Side-chain swaps in a minibinder designed against Acidithrix TsaE

The starting design is an 80-residue helical minibinder that rests mainly its second and third helices on strands and loops of its target, the tRNA threonylcarbamoyladenosine biosynthesis protein TsaE from Acidithrix. All structures and binding outcomes here are computed, not measured.

Target sequence: MTSSALKGTCKRSVCGTLNEILRVKSSSALETKAIGQRLGSLLHGGDVVLLIGDLGMGKTAITSGIAVGMGISQRVASPTFVMVREYFGSFRLVHCDLYRIDTTRGVDFDDLELFDEDSVTVVEWADLCLWQFDDFDPLVILFANGADEDSRSITFTENNSRWNERFLKF

Starting binder: GVRYLTKRAKTLYRAHGNEDAHALLQDFRAKKAVLYNKYAKLVKEGSGKSDEELSEEYRAKYHAIYMDFKEKALAIMANQ

Here is the predicted structure of the unmutated complex.
Amino acid sequence: MTSSALKGTCKRSVCGTLNEILRVKSSSALETKAIGQRLGSLLHGGDVVLLIGDLGMGKTAITSGIAVGMGISQRVASPTFVMVREYFGSFRLVHCDLYRIDTTRGVDFDDLELFDEDSVTVVEWADLCLWQFDDFDPLVILFANGADEDSRSITFTENNSRWNERFLKF
Amino acid sequence: GVRYLTKRAKTLYRAHGNEDAHALLQDFRAKKAVLYNKYAKLVKEGSGKSDEELSEEYRAKYHAIYMDFKEKALAIMANQ
């Protein structure tokens, strides 16, 4: 199974080419969580974060860090089987996993109640219906294997320039 | 800003752009804020309920607020 989330998984890319903001390495779940914590402290209500990568690449670890950075004291758990979990901090955190959803006809995100101006929404497996996120100006985080066996490459991308200023504080 | 609204709220604002749409959006925002503040306080101070119980309660009440908004939004758009 190929791990390339951008290759052949969606009918087309988000509004054109994703632009790299920053690429970081992580060698452990703890490092991935620390990266998430730095990101979480920069997020605001209405932000949408897409996590794209294979199983076990650190998507839940980074989300746990995001939660800490948002001032959330609740323990973050994978939402795969329940699809959506919600947490309370500086903003509402909505954690969603699209892996088990039939995305061939699209997903009505308003009926799933995922996105709101007062919430930060983190979506795993978003590459399955990537085109549906265009209107939210998402931060897209790509997880890949690093050069070393145990390392990961975590790439922060966007399809327009609204996130660059946010990352000046990163 | 409009970019932070749900897709349905953005569609309502763009298609209608009037006092009815603004009033509905303001009501939706106010109800959500009251609900969120209640549950954020319960989580912070402790409620005797588990995180899962609080999340389920919040989600059910949020759903009710959203469905009322959705029904009213669709009615406004249908009167075009």

Binder Y36, Y39, V43 and Y58 surround target F88, while binder R29, K32 and R59 form salt bridges with target E117, D116 and E86, respectively. Binder Y62, H63 and Y66 meet target E113. Each variant is built on the best design so far, the baseline, and its swaps carry forward only if predicted binding improves.

In silico, the R29N variant's affinity declines relative to the baseline. Asparagine is shorter and lacks the charge that arginine offers target E117, but this variant cannot be placed reliably on the target, so the cause is uncertain.

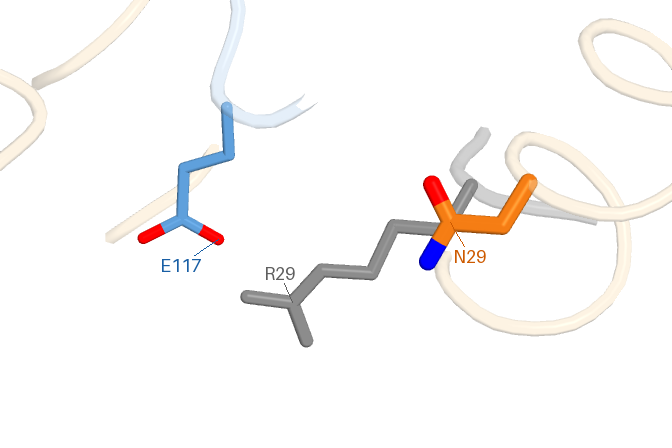
R29N near target E117, with the old side chain gray, the new one orange and the target residue blue. Throughout, dashed lines are the polar contacts of just the one model drawn; the discussion ignores those that don't recur across predictions.

With Y58I and Y62R, both in helix 3, the binder likely ranks above the baseline. I58 keeps target F88 but leaves R92. R62 trades a hydrogen bond to target D116 for salt bridges with E86 and E113, and these acids may offset its closeness to the target's positive R92. The pose also shifts, pairing binder K10 with target E117. Both swaps are kept, though neither can be credited alone.

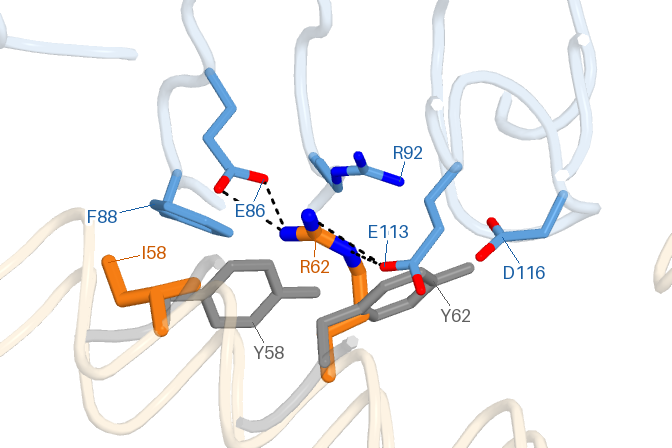
Y62R and Y58I with target E86, F88, R92, E113 and D116.

Carrying G1N and Y36R, the binder is predicted to underperform the baseline. N1 makes fuller contact with target D110. In helix 2, R36 gains hydrogen bonds to the target's G89 and S90 backbone and a salt bridge to D118, but loses tyrosine's contact with R92. The added polar contacts may not make up for the missing ring.

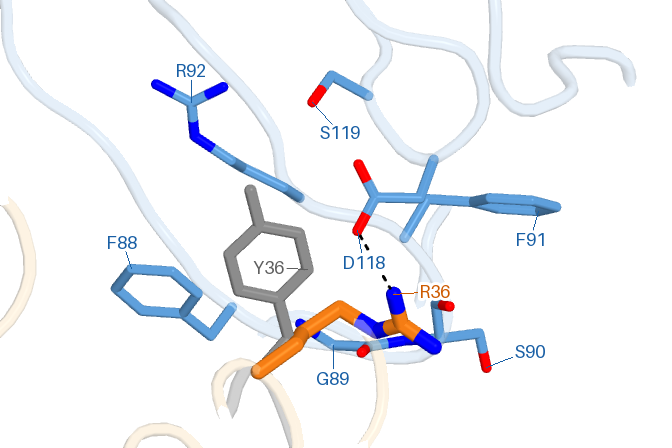
Y36R with target F88, G89, S90, R92 and D118.

For R3K with K10R, the result is likely worse binding. Both helix 1 swaps preserve charge, yet K3 loses a hydrogen bond to the target's D135 backbone and R10 loses the bridge to target E117. Side-chain shape may matter here.

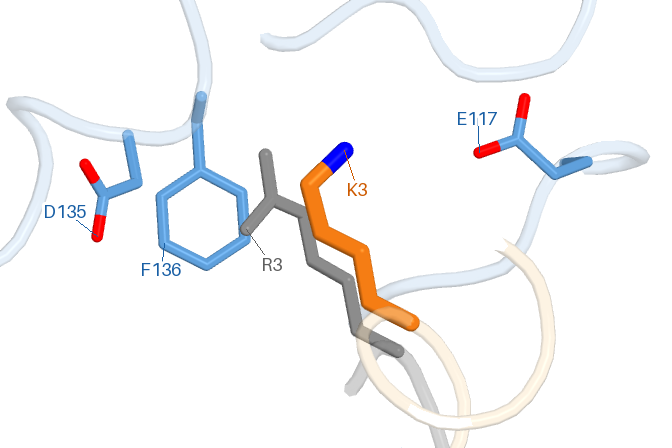
R3K with target E117, D135 and F136.

The variant with R14E and S55Q is modelled to engage the target more strongly than the baseline. Binder position 14 has no lasting contact either way. Where serine only grazes target E86, the longer Q55 hydrogen-bonds to its backbone and lies against target R85, which gains salt bridges from binder D51 and E52. This suggests S55Q as the cause without isolating it. Both swaps carry forward.

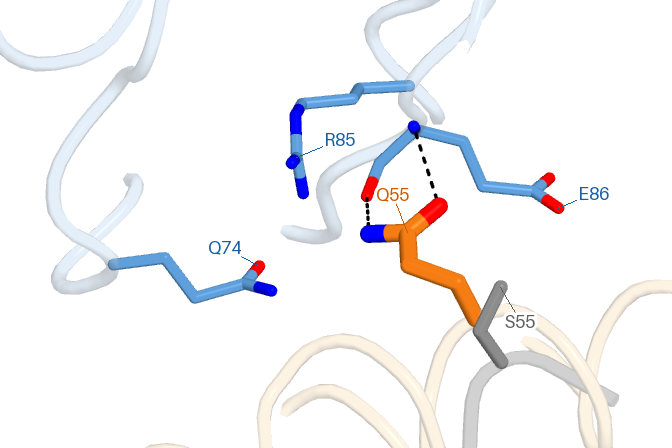
S55Q with target Q74, R85 and E86.

The binder with E52Y and Q55G is expected to fall short of the baseline. Neither new residue holds a target contact, and binder D51 also loses its salt bridge. Releasing helix 3 from target R85 and E86 plausibly explains the decline.

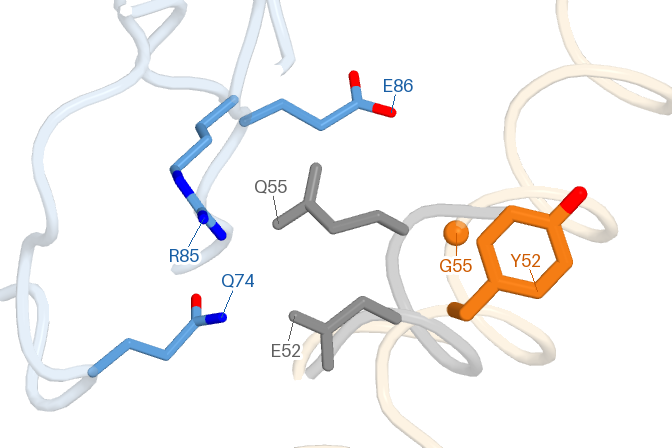
Q55G and E52Y with target Q74, R85 and E86.

The Y36H variant's computed affinity improves over the baseline. Histidine retains tyrosine's contacts with target F88 and R92, adding F91 and a hydrogen bond to the G89 backbone. A compact polar ring seems to suit this loop by both packing and bonding. This lone swap joins the baseline.

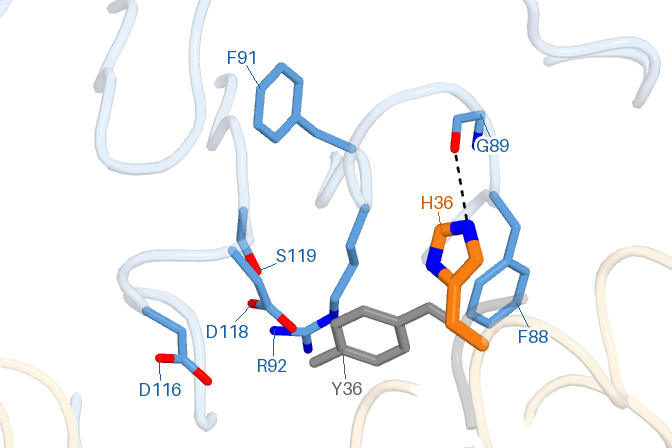
Y36H with target F88, G89, F91 and R92.

With R59H, the binder likely ranks alongside the baseline. The arginine by now only brushes target V84 and E113, so there may be little to lose, and histidine's contact with target E86 brings no evident benefit.

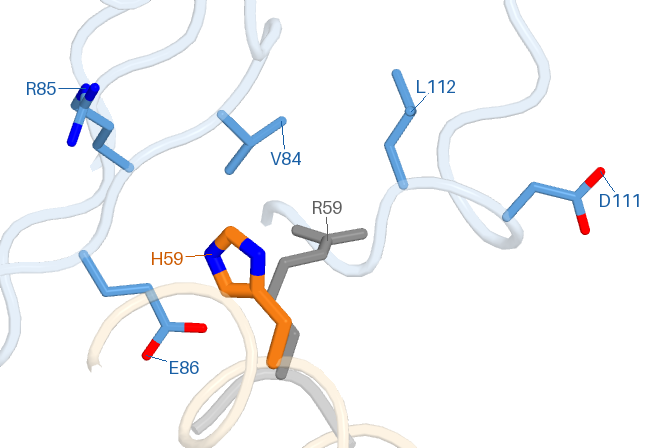
R59H with target V84, R85 and E86.

Carrying Q55E and H63R, the binder is predicted to underperform the baseline by a wide margin. E55 forms a salt bridge with target R85 but gives up the E86 backbone bond. R63 replaces histidine's packing and hydrogen bond at target E113 with another bridge. These charge pairs appear to be poor substitutes, though each swap's share is unknown.

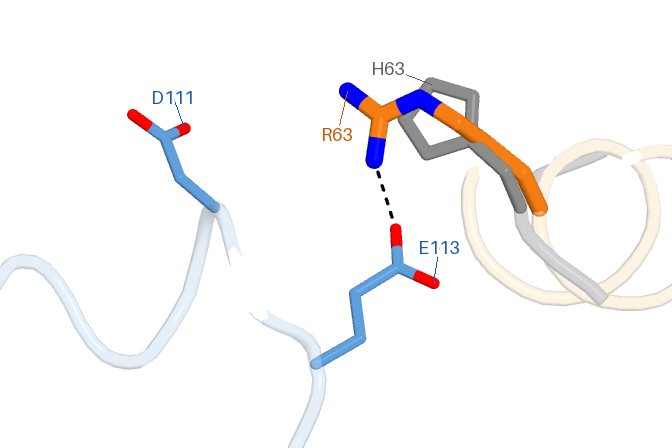
H63R with target D111 and E113.

G1S with R62Q likely means worse binding. Binder position 1 still only skims target D110. Q62 stays against target R92 but loses its hold on E86, which binder R59 bridges instead. The contacts do not clearly explain the decline.

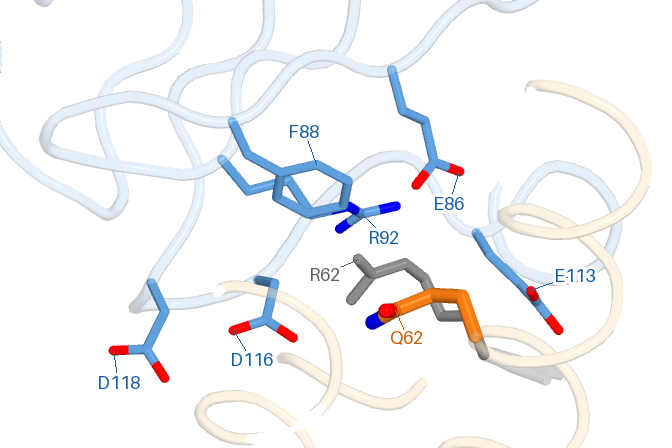
R62Q with target E86, F88 and R92.

The variant with H36Q and Q55V is modelled to engage the target less strongly than the baseline. Q36 keeps the bond to target G89 but loses F91, and valine's side chain cannot hydrogen-bond to the target's E86 backbone. Either loss could contribute.

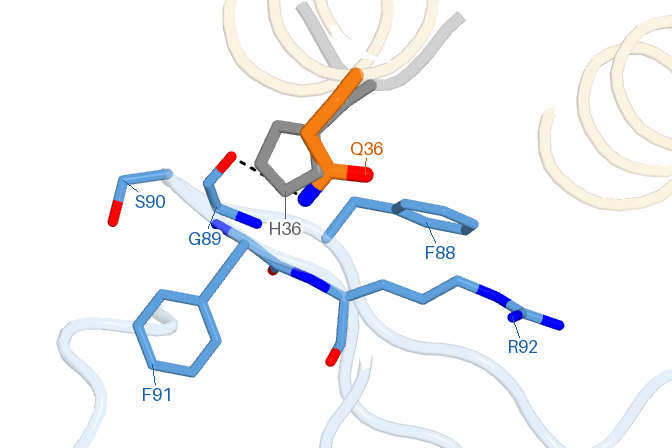
H36Q with target F88, G89, F91 and R92.

The binder with Q55S and R62Y is expected to match the baseline. Both positions let go of target E86, while Y62 settles against target F88 and R92. Aromatic packing and relief from the like charge of R92 may balance the losses.

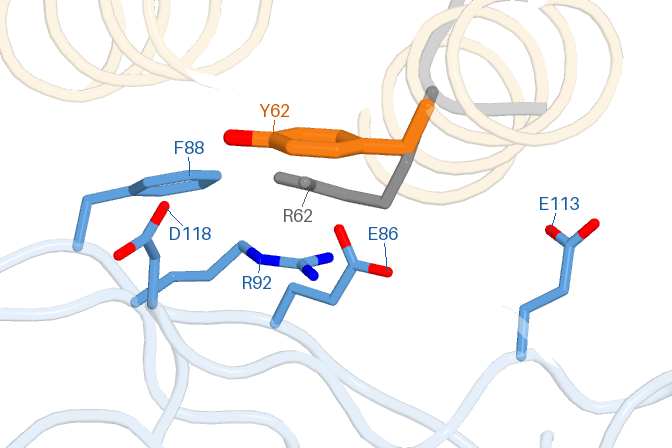
R62Y with target E86, F88 and R92.

In silico, affinity with R29K and R62S is on par with the baseline. K29 loses the salt bridge to target E117, and S62 reaches target E86 through a hydrogen bond instead of a charge pair. New contacts, including binder K32 with target D118 and binder L35 with target F88, may compensate.

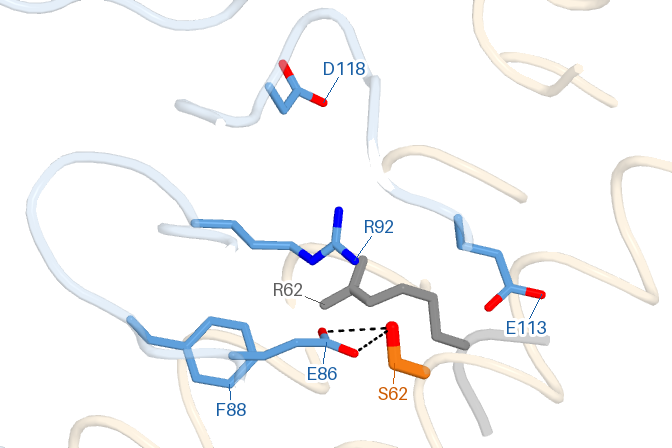
R62S with target E86, F88 and R92.

With V2I and K10D, the binder likely ranks level with the baseline. I2, like valine, makes only glancing contacts, and D10 drops the salt bridge to target E117. That bridge therefore seems dispensable here.

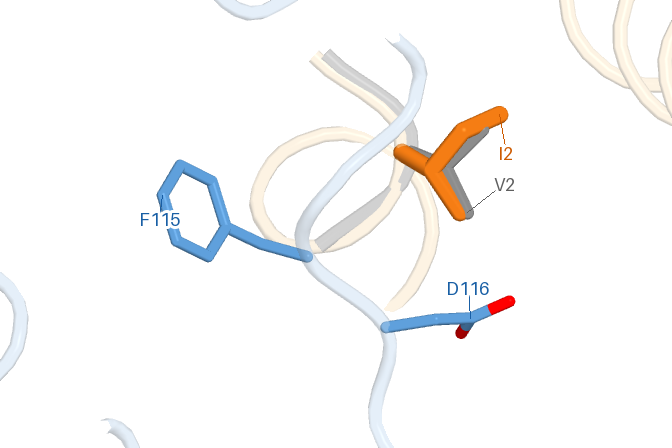
V2I with target F115 and D116.

Carrying R3E and H63K, the binder is predicted to bind as well as the baseline. Binder position 3 moves from target F136 to F115. K63 loses target E113, but binder K70 forms a salt bridge with it, perhaps covering the loss.

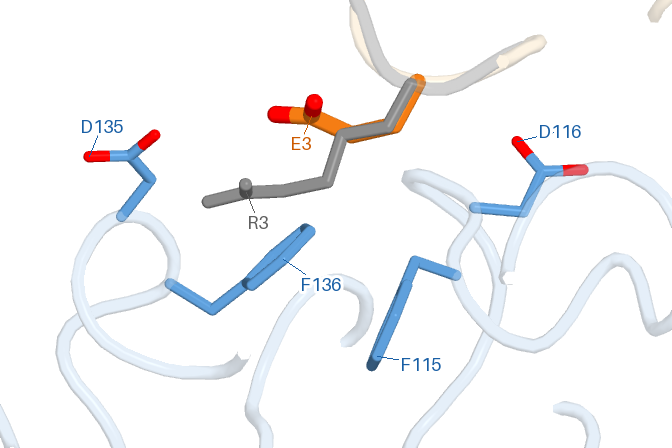
R3E with target F115, D116, D135 and F136.

For R29F with K32Q, the result is likely far worse binding. These helix 2 swaps remove the salt bridges to target E117 and D116, and binder Y66 loses a hydrogen bond to target R92. Neutralizing both positions probably leaves the acidic loop poorly matched.

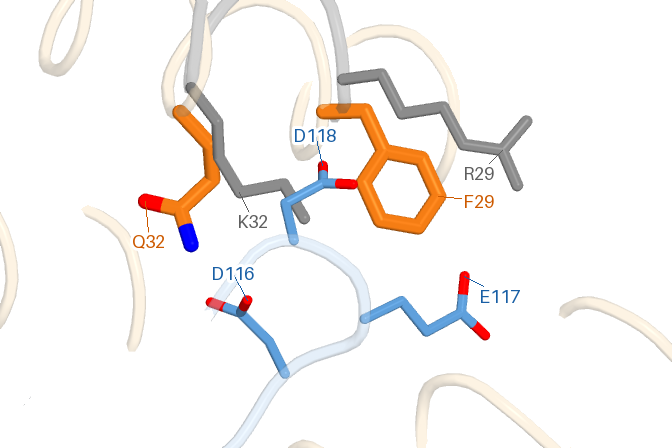
K32Q and R29F with target D116, E117 and D118.

The variant with V43Y and I58Y is modelled to engage the target more strongly than the baseline. Y43 keeps valine's contact with target Q74 and also reaches F88, while the restored Y58 meets target E86 and F88 as isoleucine does. Binder R59 takes over the bridge to target E86 as binder R62 turns to target D116 and D118. Fuller enclosure of F88, the rearranged charges or both may help, and the two swaps are kept.

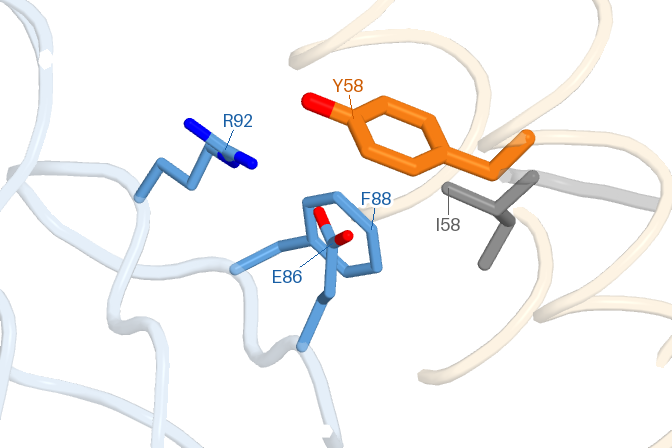
I58Y with target E86, F88 and R92.

This variant is the best overall, with predicted binding far better than that of the starting design. Its net swaps are R14E, Y36H, V43Y, S55Q and Y62R.

Final binder: GVRYLTKRAKTLYEAHGNEDAHALLQDFRAKKAVLHNKYAKLYKEGSGKSDEELQEEYRAKRHAIYMDFKEKALAIMANQ

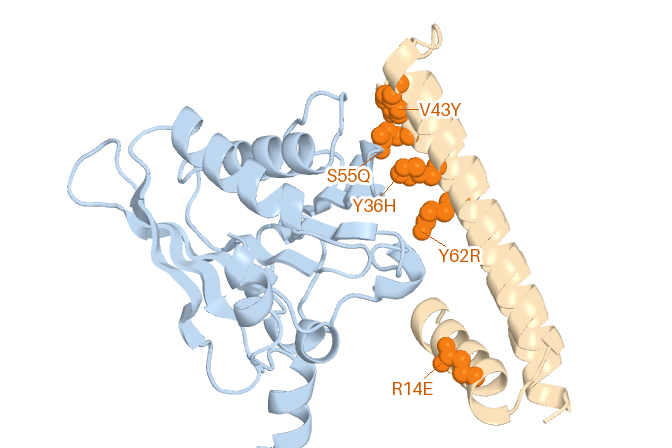
The final complex, with the target pale blue, the binder pale orange and side chains that differ from the start as orange spheres.

The predictions favor a binder that surrounds target F88 with rings: tyrosines at 39, 43 and 58, and a histidine at 36 that also bonds to the target's G89 backbone. Along the target's V84–E86 strand, they favor binder D51 and R59 for charge pairing and glutamine at 55 for backbone hydrogen bonding. The acidic D116–D118 loop of the target is best met by positive side chains at binder positions 29, 32 and 62, while binder H63 and Y66 cover target E113. Binder position 62 also tolerates tyrosine or serine in the combinations tried.

The predictions argue most strongly against neutralizing binder positions 29 and 32 together, and against combining Q55E with H63R. They also disfavor asparagine at 29 and, on the evidence of paired swaps, losing the ring at 36 or placing glycine or valine at 55. An added salt bridge does not by itself ensure better predicted binding.